User: The target is the bacterial hydrogenase assembly protein HypC.

Target sequence: MCLAIPGQIQRIEDGDLRTGTVSFAGVTKEVCLALVPEASVGDYVIVHVGFAISQVNEQAAKESLSMIAQLSLDQTNESPRP

Starting minibinder: SSSSEYSARELLRNGARVLAIYRALDGDDEDAEPTPEELLEALRHYLSEIGEDDEELREKARRELEEAPEEIRREFRETKRIAKRAKERLERRR

Computed backbone of the complex, before any changes:
Amino acid sequence: MCLAIPGQIQRIEDGDLRTGTVSFAGVTKEVCLALVPEASVGDYVIVHVGFAISQVNEQAAKESLSMIAQLSLDQTNESPRP
Amino acid sequence: SSSSEYSARELLRNGARVLAIYRALDGDDEDAEPTPEELLEALRHYLSEIGEDDEELREKARRELEEAPEEIRREFRETKRIAKRAKERLERRR
């Protein structure tokens, strides 16, 4: 079973395509936001292959992130986990 | 944890988006419309990835797809167009 890690929009850049910087448990990546024009900085999204597909409820996102944090070993800042 | 607030139609649209993105990025130049089976498979994959896979949701989505497939096909086409445009810009480096 694979659970997607929700990403939080940190920055949105205007341009020909709407893009932004999204944080996945502390790791940031550039993401195309053209499919979620209503999303704002601070909102959580599900991302596939560099595209934000859907927004998720903030509470649901925090629950998922909390679960992932509980799976972390010894509070290291390495990868979220094997 | 009210992820179950999503409607079956919204979930179908999201699955179609994922399928469209993969096809556009994979370099698939065929203009074939996705079959109902492909759309439902994409939905199942999407639900599994967000931790919301539920047999009742899948059944409700199947019925909604059978009753009104054109909205989902339109979502697929529109998303594929966007993804192709994004891929082309990245290949041109801005």

Model: Every structure and effect on binding here is computed rather than measured, reflecting how a structure prediction model rates the interface.

User: What does Glu49→Met do in the binder?

Model: Predicted affinity rises sharply, and this mutant becomes the parent sequence. In helix 2, Glu49 hydrogen-bonds to target His48. Methionine instead packs against target His48 and Ala4 while keeping the backbone hydrogen bond to Ala4, suggesting that this spot prefers a nonpolar side chain. Binder Ile21 also gains contact with target His48, and binder Tyr46 hydrogen-bonds to target Ser54.

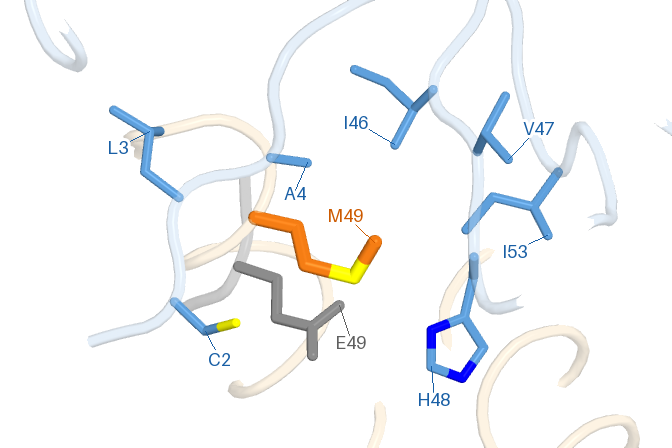
Glu49→Met, with the old side chain gray, the new one orange and target residues, including Ala4 and His48, blue. Here and below, any dashes link polar atoms that lie close in one sampled model; the text goes by what most predictions agree on, which may be fewer bonds.

User: What about Asn14→Tyr, Val18→Gln and Ser48→Tyr together?

Model: The mutant scores below the parent sequence and is dropped. In helix 1, Tyr14 rests against target Ser54, which asparagine only grazes, and Gln18 keeps valine's contact with target His48. Position 48 in helix 2 still just skims the target's N-terminus. These contacts don't explain the loss.

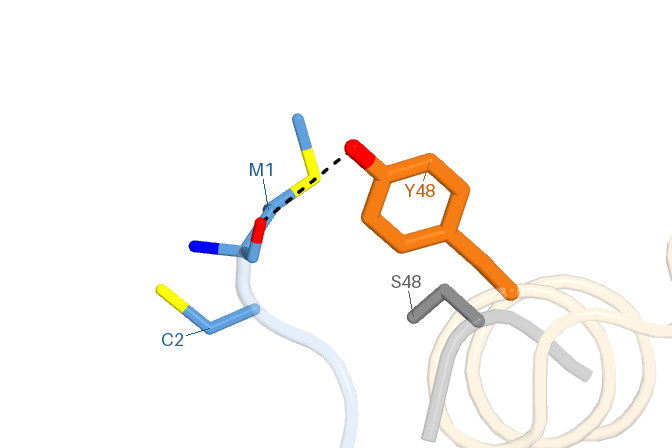
Ser48→Tyr beside target Met1 and Cys2.

User: And Arg17→Phe?

Model: It brings a large predicted loss, so arginine stays. From helix 1, Arg17 lies against target Leu35 and Ile53 and hydrogen-bonds to their backbone. Phenylalanine cannot make those bonds, a plausible cause, though the mutant's placement is too uncertain to read its contacts.

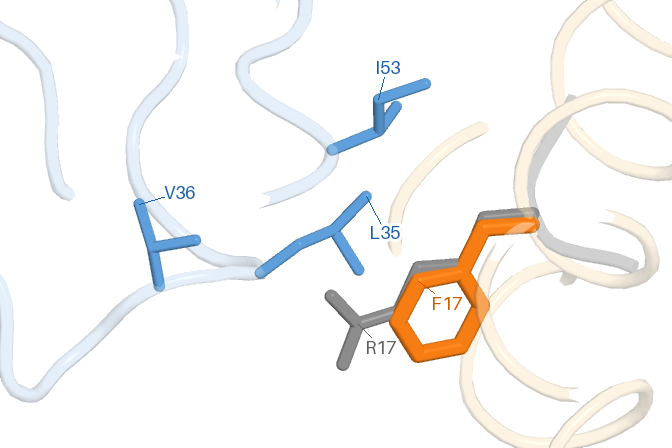
Arg17→Phe overlaid on the parent pose, near target Leu35, Val36 and Ile53.

User: How do Asp26→Ala, Leu39→Met and Glu78→Arg fare?

Model: They give a predicted gain, and all three join the parent sequence. Positions 26 and 39 make no lasting target contact before or after, while Arg78 in helix 4 newly brushes target Ala34 and Leu35. Binder His45 and Ser48 now pack against target Met1. No single edit can be credited.

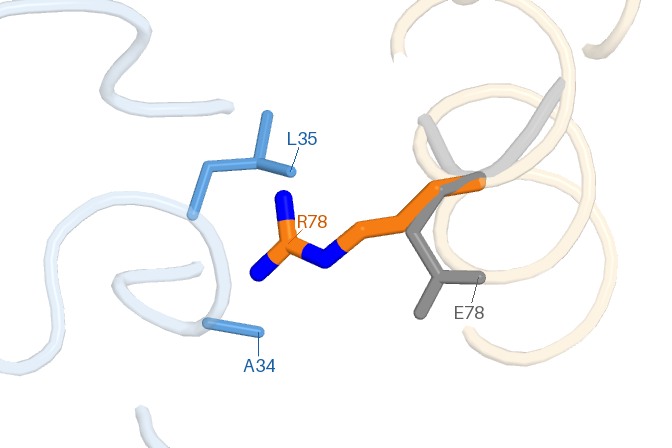
Glu78→Arg near target Ala34 and Leu35.

User: What happens with Glu5→His, Arg17→Ile and Val18→Gln?

Model: Predicted affinity falls steeply, and none is kept. Binder loop position 5 loses its hydrogen bond to target Asn57. Ile17 still touches target Ile53 but gives up the bond to its backbone and the packing with target Leu35. Gln18 stays against target His48. The changes at position 17 may contribute, but aren't isolated here.

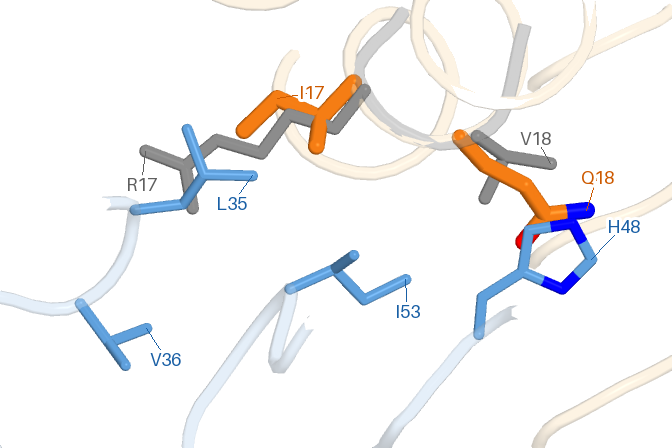
Arg17→Ile and Val18→Gln with target Leu35, His48 and Ile53.

User: And Gly51→Leu?

Model: This mutant scores below the parent sequence, so glycine remains. Leucine packs against target Leu3, which glycine hardly reaches, so the contacts alone don't explain it. This binder loop may need glycine's backbone freedom.

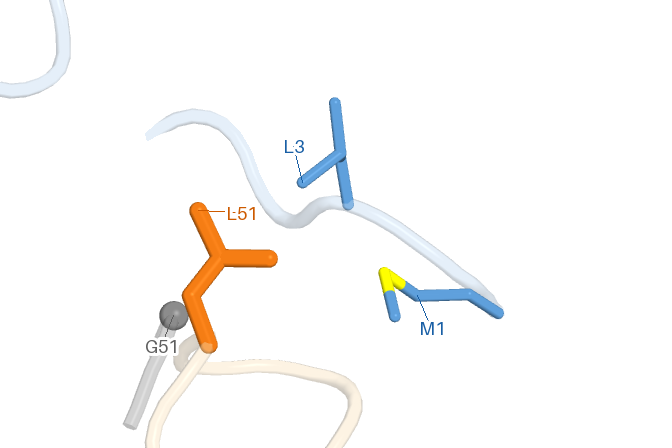
Gly51→Leu beside target Met1 and Leu3.

User: What does Tyr22→Asp do?

Model: Predicted affinity rises, and the edit is carried forward. Tyr22 in helix 1 only grazes target His48, whereas aspartate sits against it and forms a hydrogen bond. A short carboxylate probably suits the histidine ring better than a bulky phenol does.

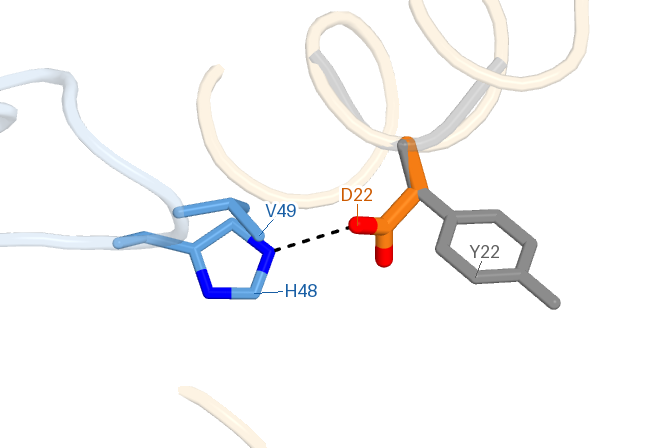
Tyr22→Asp with target His48 and Val49.

User: What about Asn14→Arg, Ile21→Phe and Asp22→Tyr?

Model: The mutant scores far below the parent sequence and is discarded. It cannot be placed reliably, so its contacts are unknown. Tyr22 undoes the previous gain, and phenylalanine might crowd the space Ile21 fills against target His48 and Phe51. Binder Asn14 has little contact to lose.

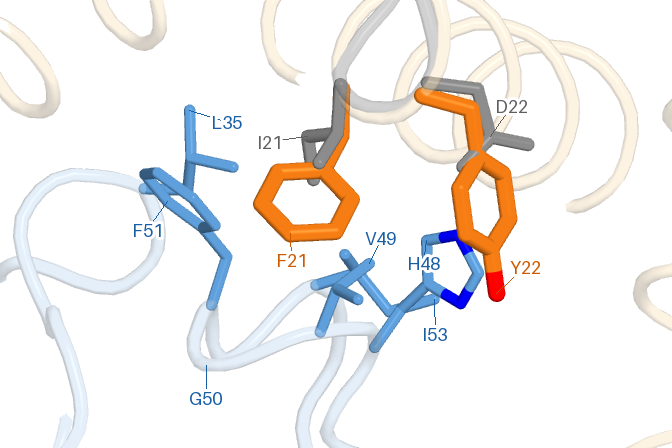
Ile21→Phe and Asp22→Tyr overlaid on the parent pose, near target His48, Val49 and Phe51.

User: And Val18→Ala alone?

Model: Predicted affinity is about level, and valine stays. Either side chain contacts target His48, and binder Asn14 now meets target Ser54. Valine's extra bulk seems dispensable.

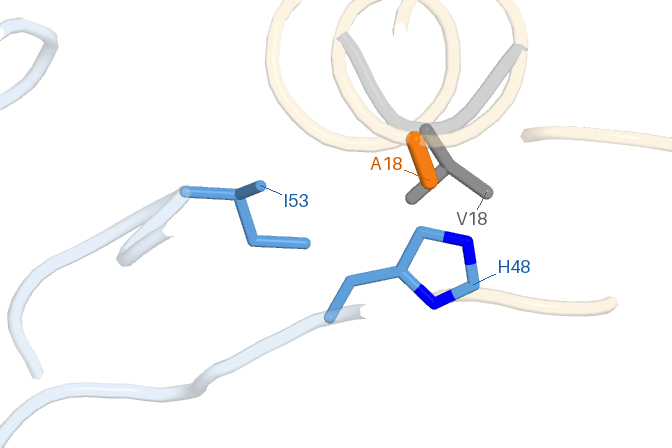
Val18→Ala near target His48 and Ile53.

User: How about Arg17→Met, Asp22→Thr and Tyr46→Asn?

Model: The predicted loss is large, so the parent sequence stands. Met17 preserves packing with target Leu35 and Ile53 but not the backbone hydrogen bond. Thr22 scarcely reaches target His48, and Asn46 in helix 2 loses tyrosine's hold on target Ile53 and Ser54. The binder also shifts, its Ile50 leaving target Ile46. These losses probably add up.

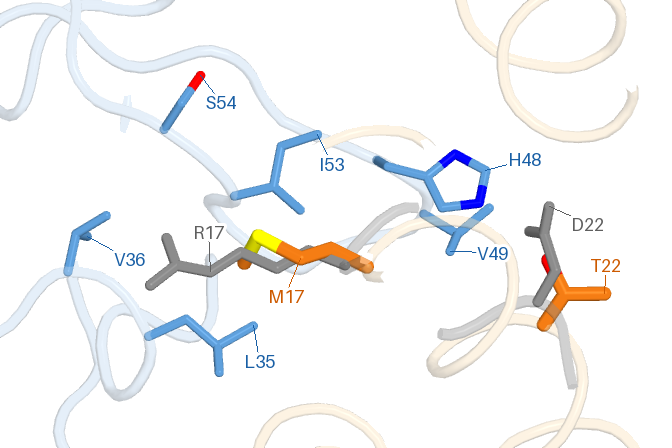
Arg17→Met and Asp22→Thr with target Leu35, His48 and Ile53.

User: What does Ser1→Gly do?

Model: The mutant scores about the same and isn't adopted. The backbone hydrogen bond from binder Ser1 to target Glu63 disappears, suggesting that this bond at the chain's tip contributes little.

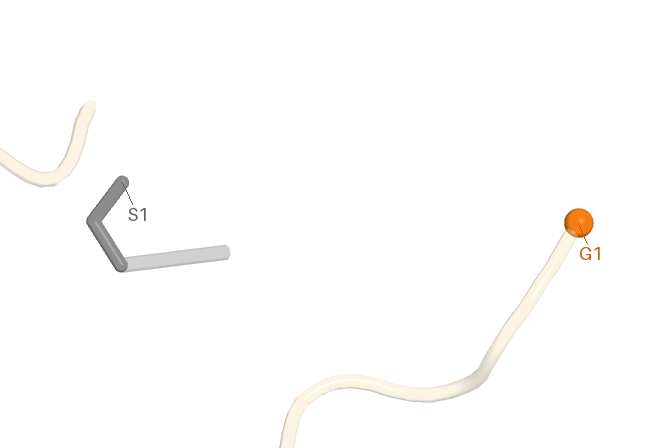
Ser1→Gly, with the parent binder overlaid on the mutant's pose.

User: And Asp22→Ser, Met49→His and Ala86→Met?

Model: Predicted affinity falls, and the edits are dropped. Ser22 loses the hydrogen bond to target His48. His49 keeps the backbone bond to target Ala4 but lacks the contact with target Ile46 that methionine now makes. In helix 4, Met86 adds target Thr19 and Cys32 to alanine's contacts with Leu17 and Phe51. Any benefit from that reach appears outweighed.

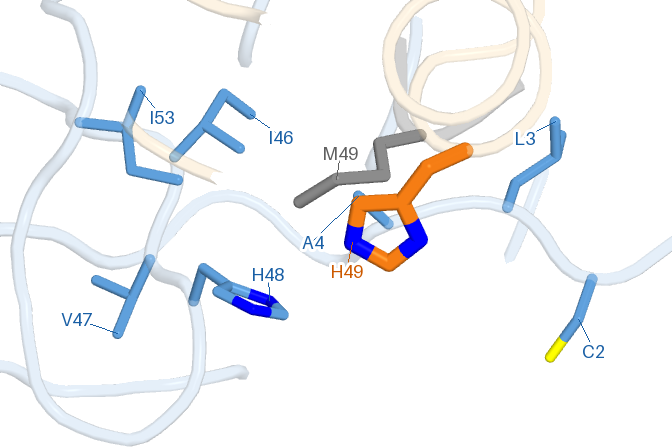
Met49→His among target Ala4, Ile46 and His48.

User: What about Ser48→Leu?

Model: There is no clear predicted gain or loss, so serine remains. Leucine settles against target Met1, where serine only skims the target's first residues, but that nonpolar contact apparently adds little.

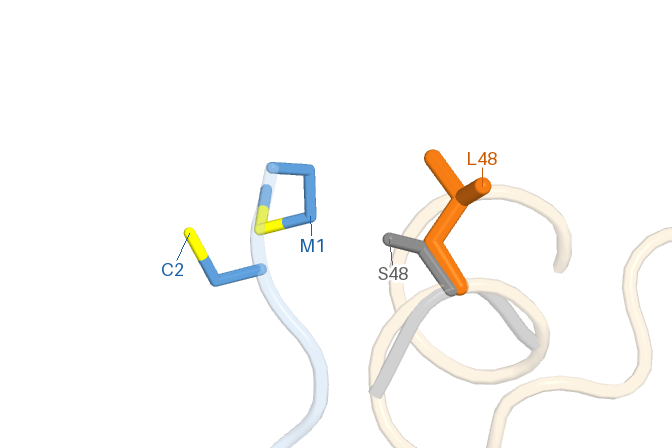
Ser48→Leu beside target Met1 and Cys2.

User: How do Arg17→Gln, Val18→Ala and Ile21→Leu fare?

Model: They give a predicted loss and aren't kept. Gln17 merely brushes target Ile53, without arginine's packing or backbone bond. Ala18 still meets target His48, and Leu21 adds target Leu35 and Val49 to isoleucine's contacts. Since Val18→Ala is neutral alone, losing arginine is a likely cause, though Leu21 could contribute.

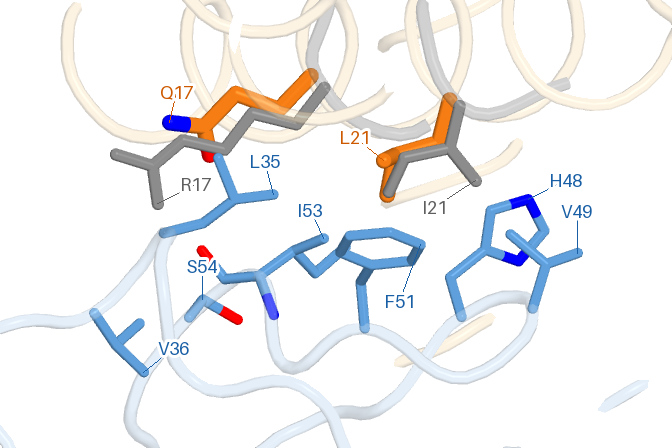
Ile21→Leu and Arg17→Gln with target Leu35, His48, Phe51 and Ile53.

User: And Asp29→Glu, Leu57→Ile and Thr79→Ser?

Model: This mutant scores on a par with the parent sequence, which is retained. Positions 29, in a loop, and 57, in helix 3, have no stable target contact either way. In helix 4, the smaller Ser79 loosens threonine's contact with target Leu35, while binder Ile21 gains one there, perhaps compensating.

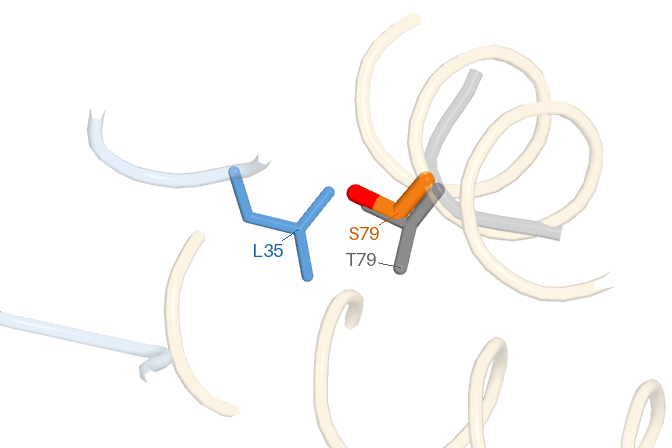
Thr79→Ser beside target Leu35.

User: What does Asp53→Tyr do?

Model: Predicted affinity is essentially unchanged, and aspartate stays. This binder loop position goes from no consistent contact to lying against target Met1, and binder Arg93 forms a salt bridge with target Glu30. Neither addition brings an evident benefit.

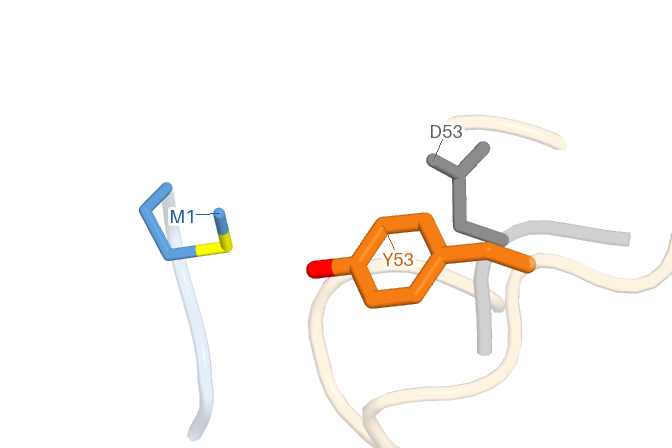
Asp53→Tyr near target Met1.

User: Which design is best overall?

Model: The one carrying Tyr22→Asp, Asp26→Ala, Leu39→Met, Glu49→Met and Glu78→Arg. It scores far above the start, with a confidently predicted interface.

Its sequence: SSSSEYSARELLRNGARVLAIDRALAGDDEDAEPTPEEMLEALRHYLSMIGEDDEELREKARRELEEAPEEIRREFRRTKRIAKRAKERLERRR

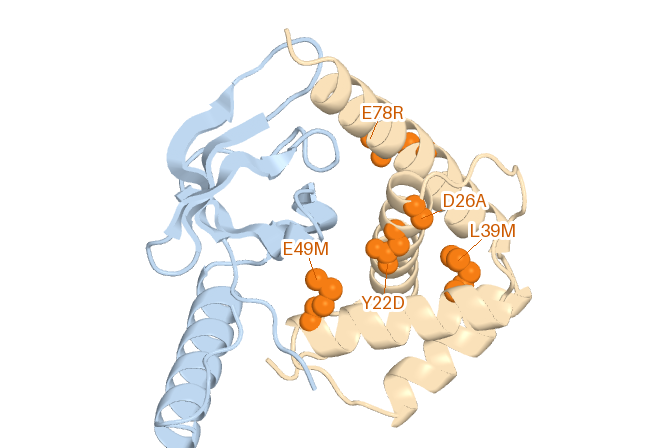
The whole complex, with the target pale blue, the binder pale orange and side chains that differ from the start as orange spheres.

User: What does HypC want from a binder?

Model: The predictions favor nonpolar packing supported by well-placed hydrogen bonds. Single edits give the clearest evidence for three binder positions: methionine at 49 against target Ala4 and Ile46, aspartate at 22 bonding to target His48, and arginine at 17, which lies along target Leu35 and Ile53 and bonds to the latter's backbone. Every mutant replacing Arg17 scores lower, although only phenylalanine is tried alone.

The modelled interface also uses binder Ile21, Leu25, Ala83 and Ala86 around target Phe51, binder Tyr46 against target Ile53 and Ser54, binder Thr79 and Ile82 on target Leu35, and a salt bridge from binder Arg89 to target Asp16. None of these is tested individually.

The predictions argue against glutamate at binder position 49, tyrosine at 22 and leucine in place of Gly51. They tolerate alanine at 18, and show no reward for extra bulk at 48 or 53 against target Met1.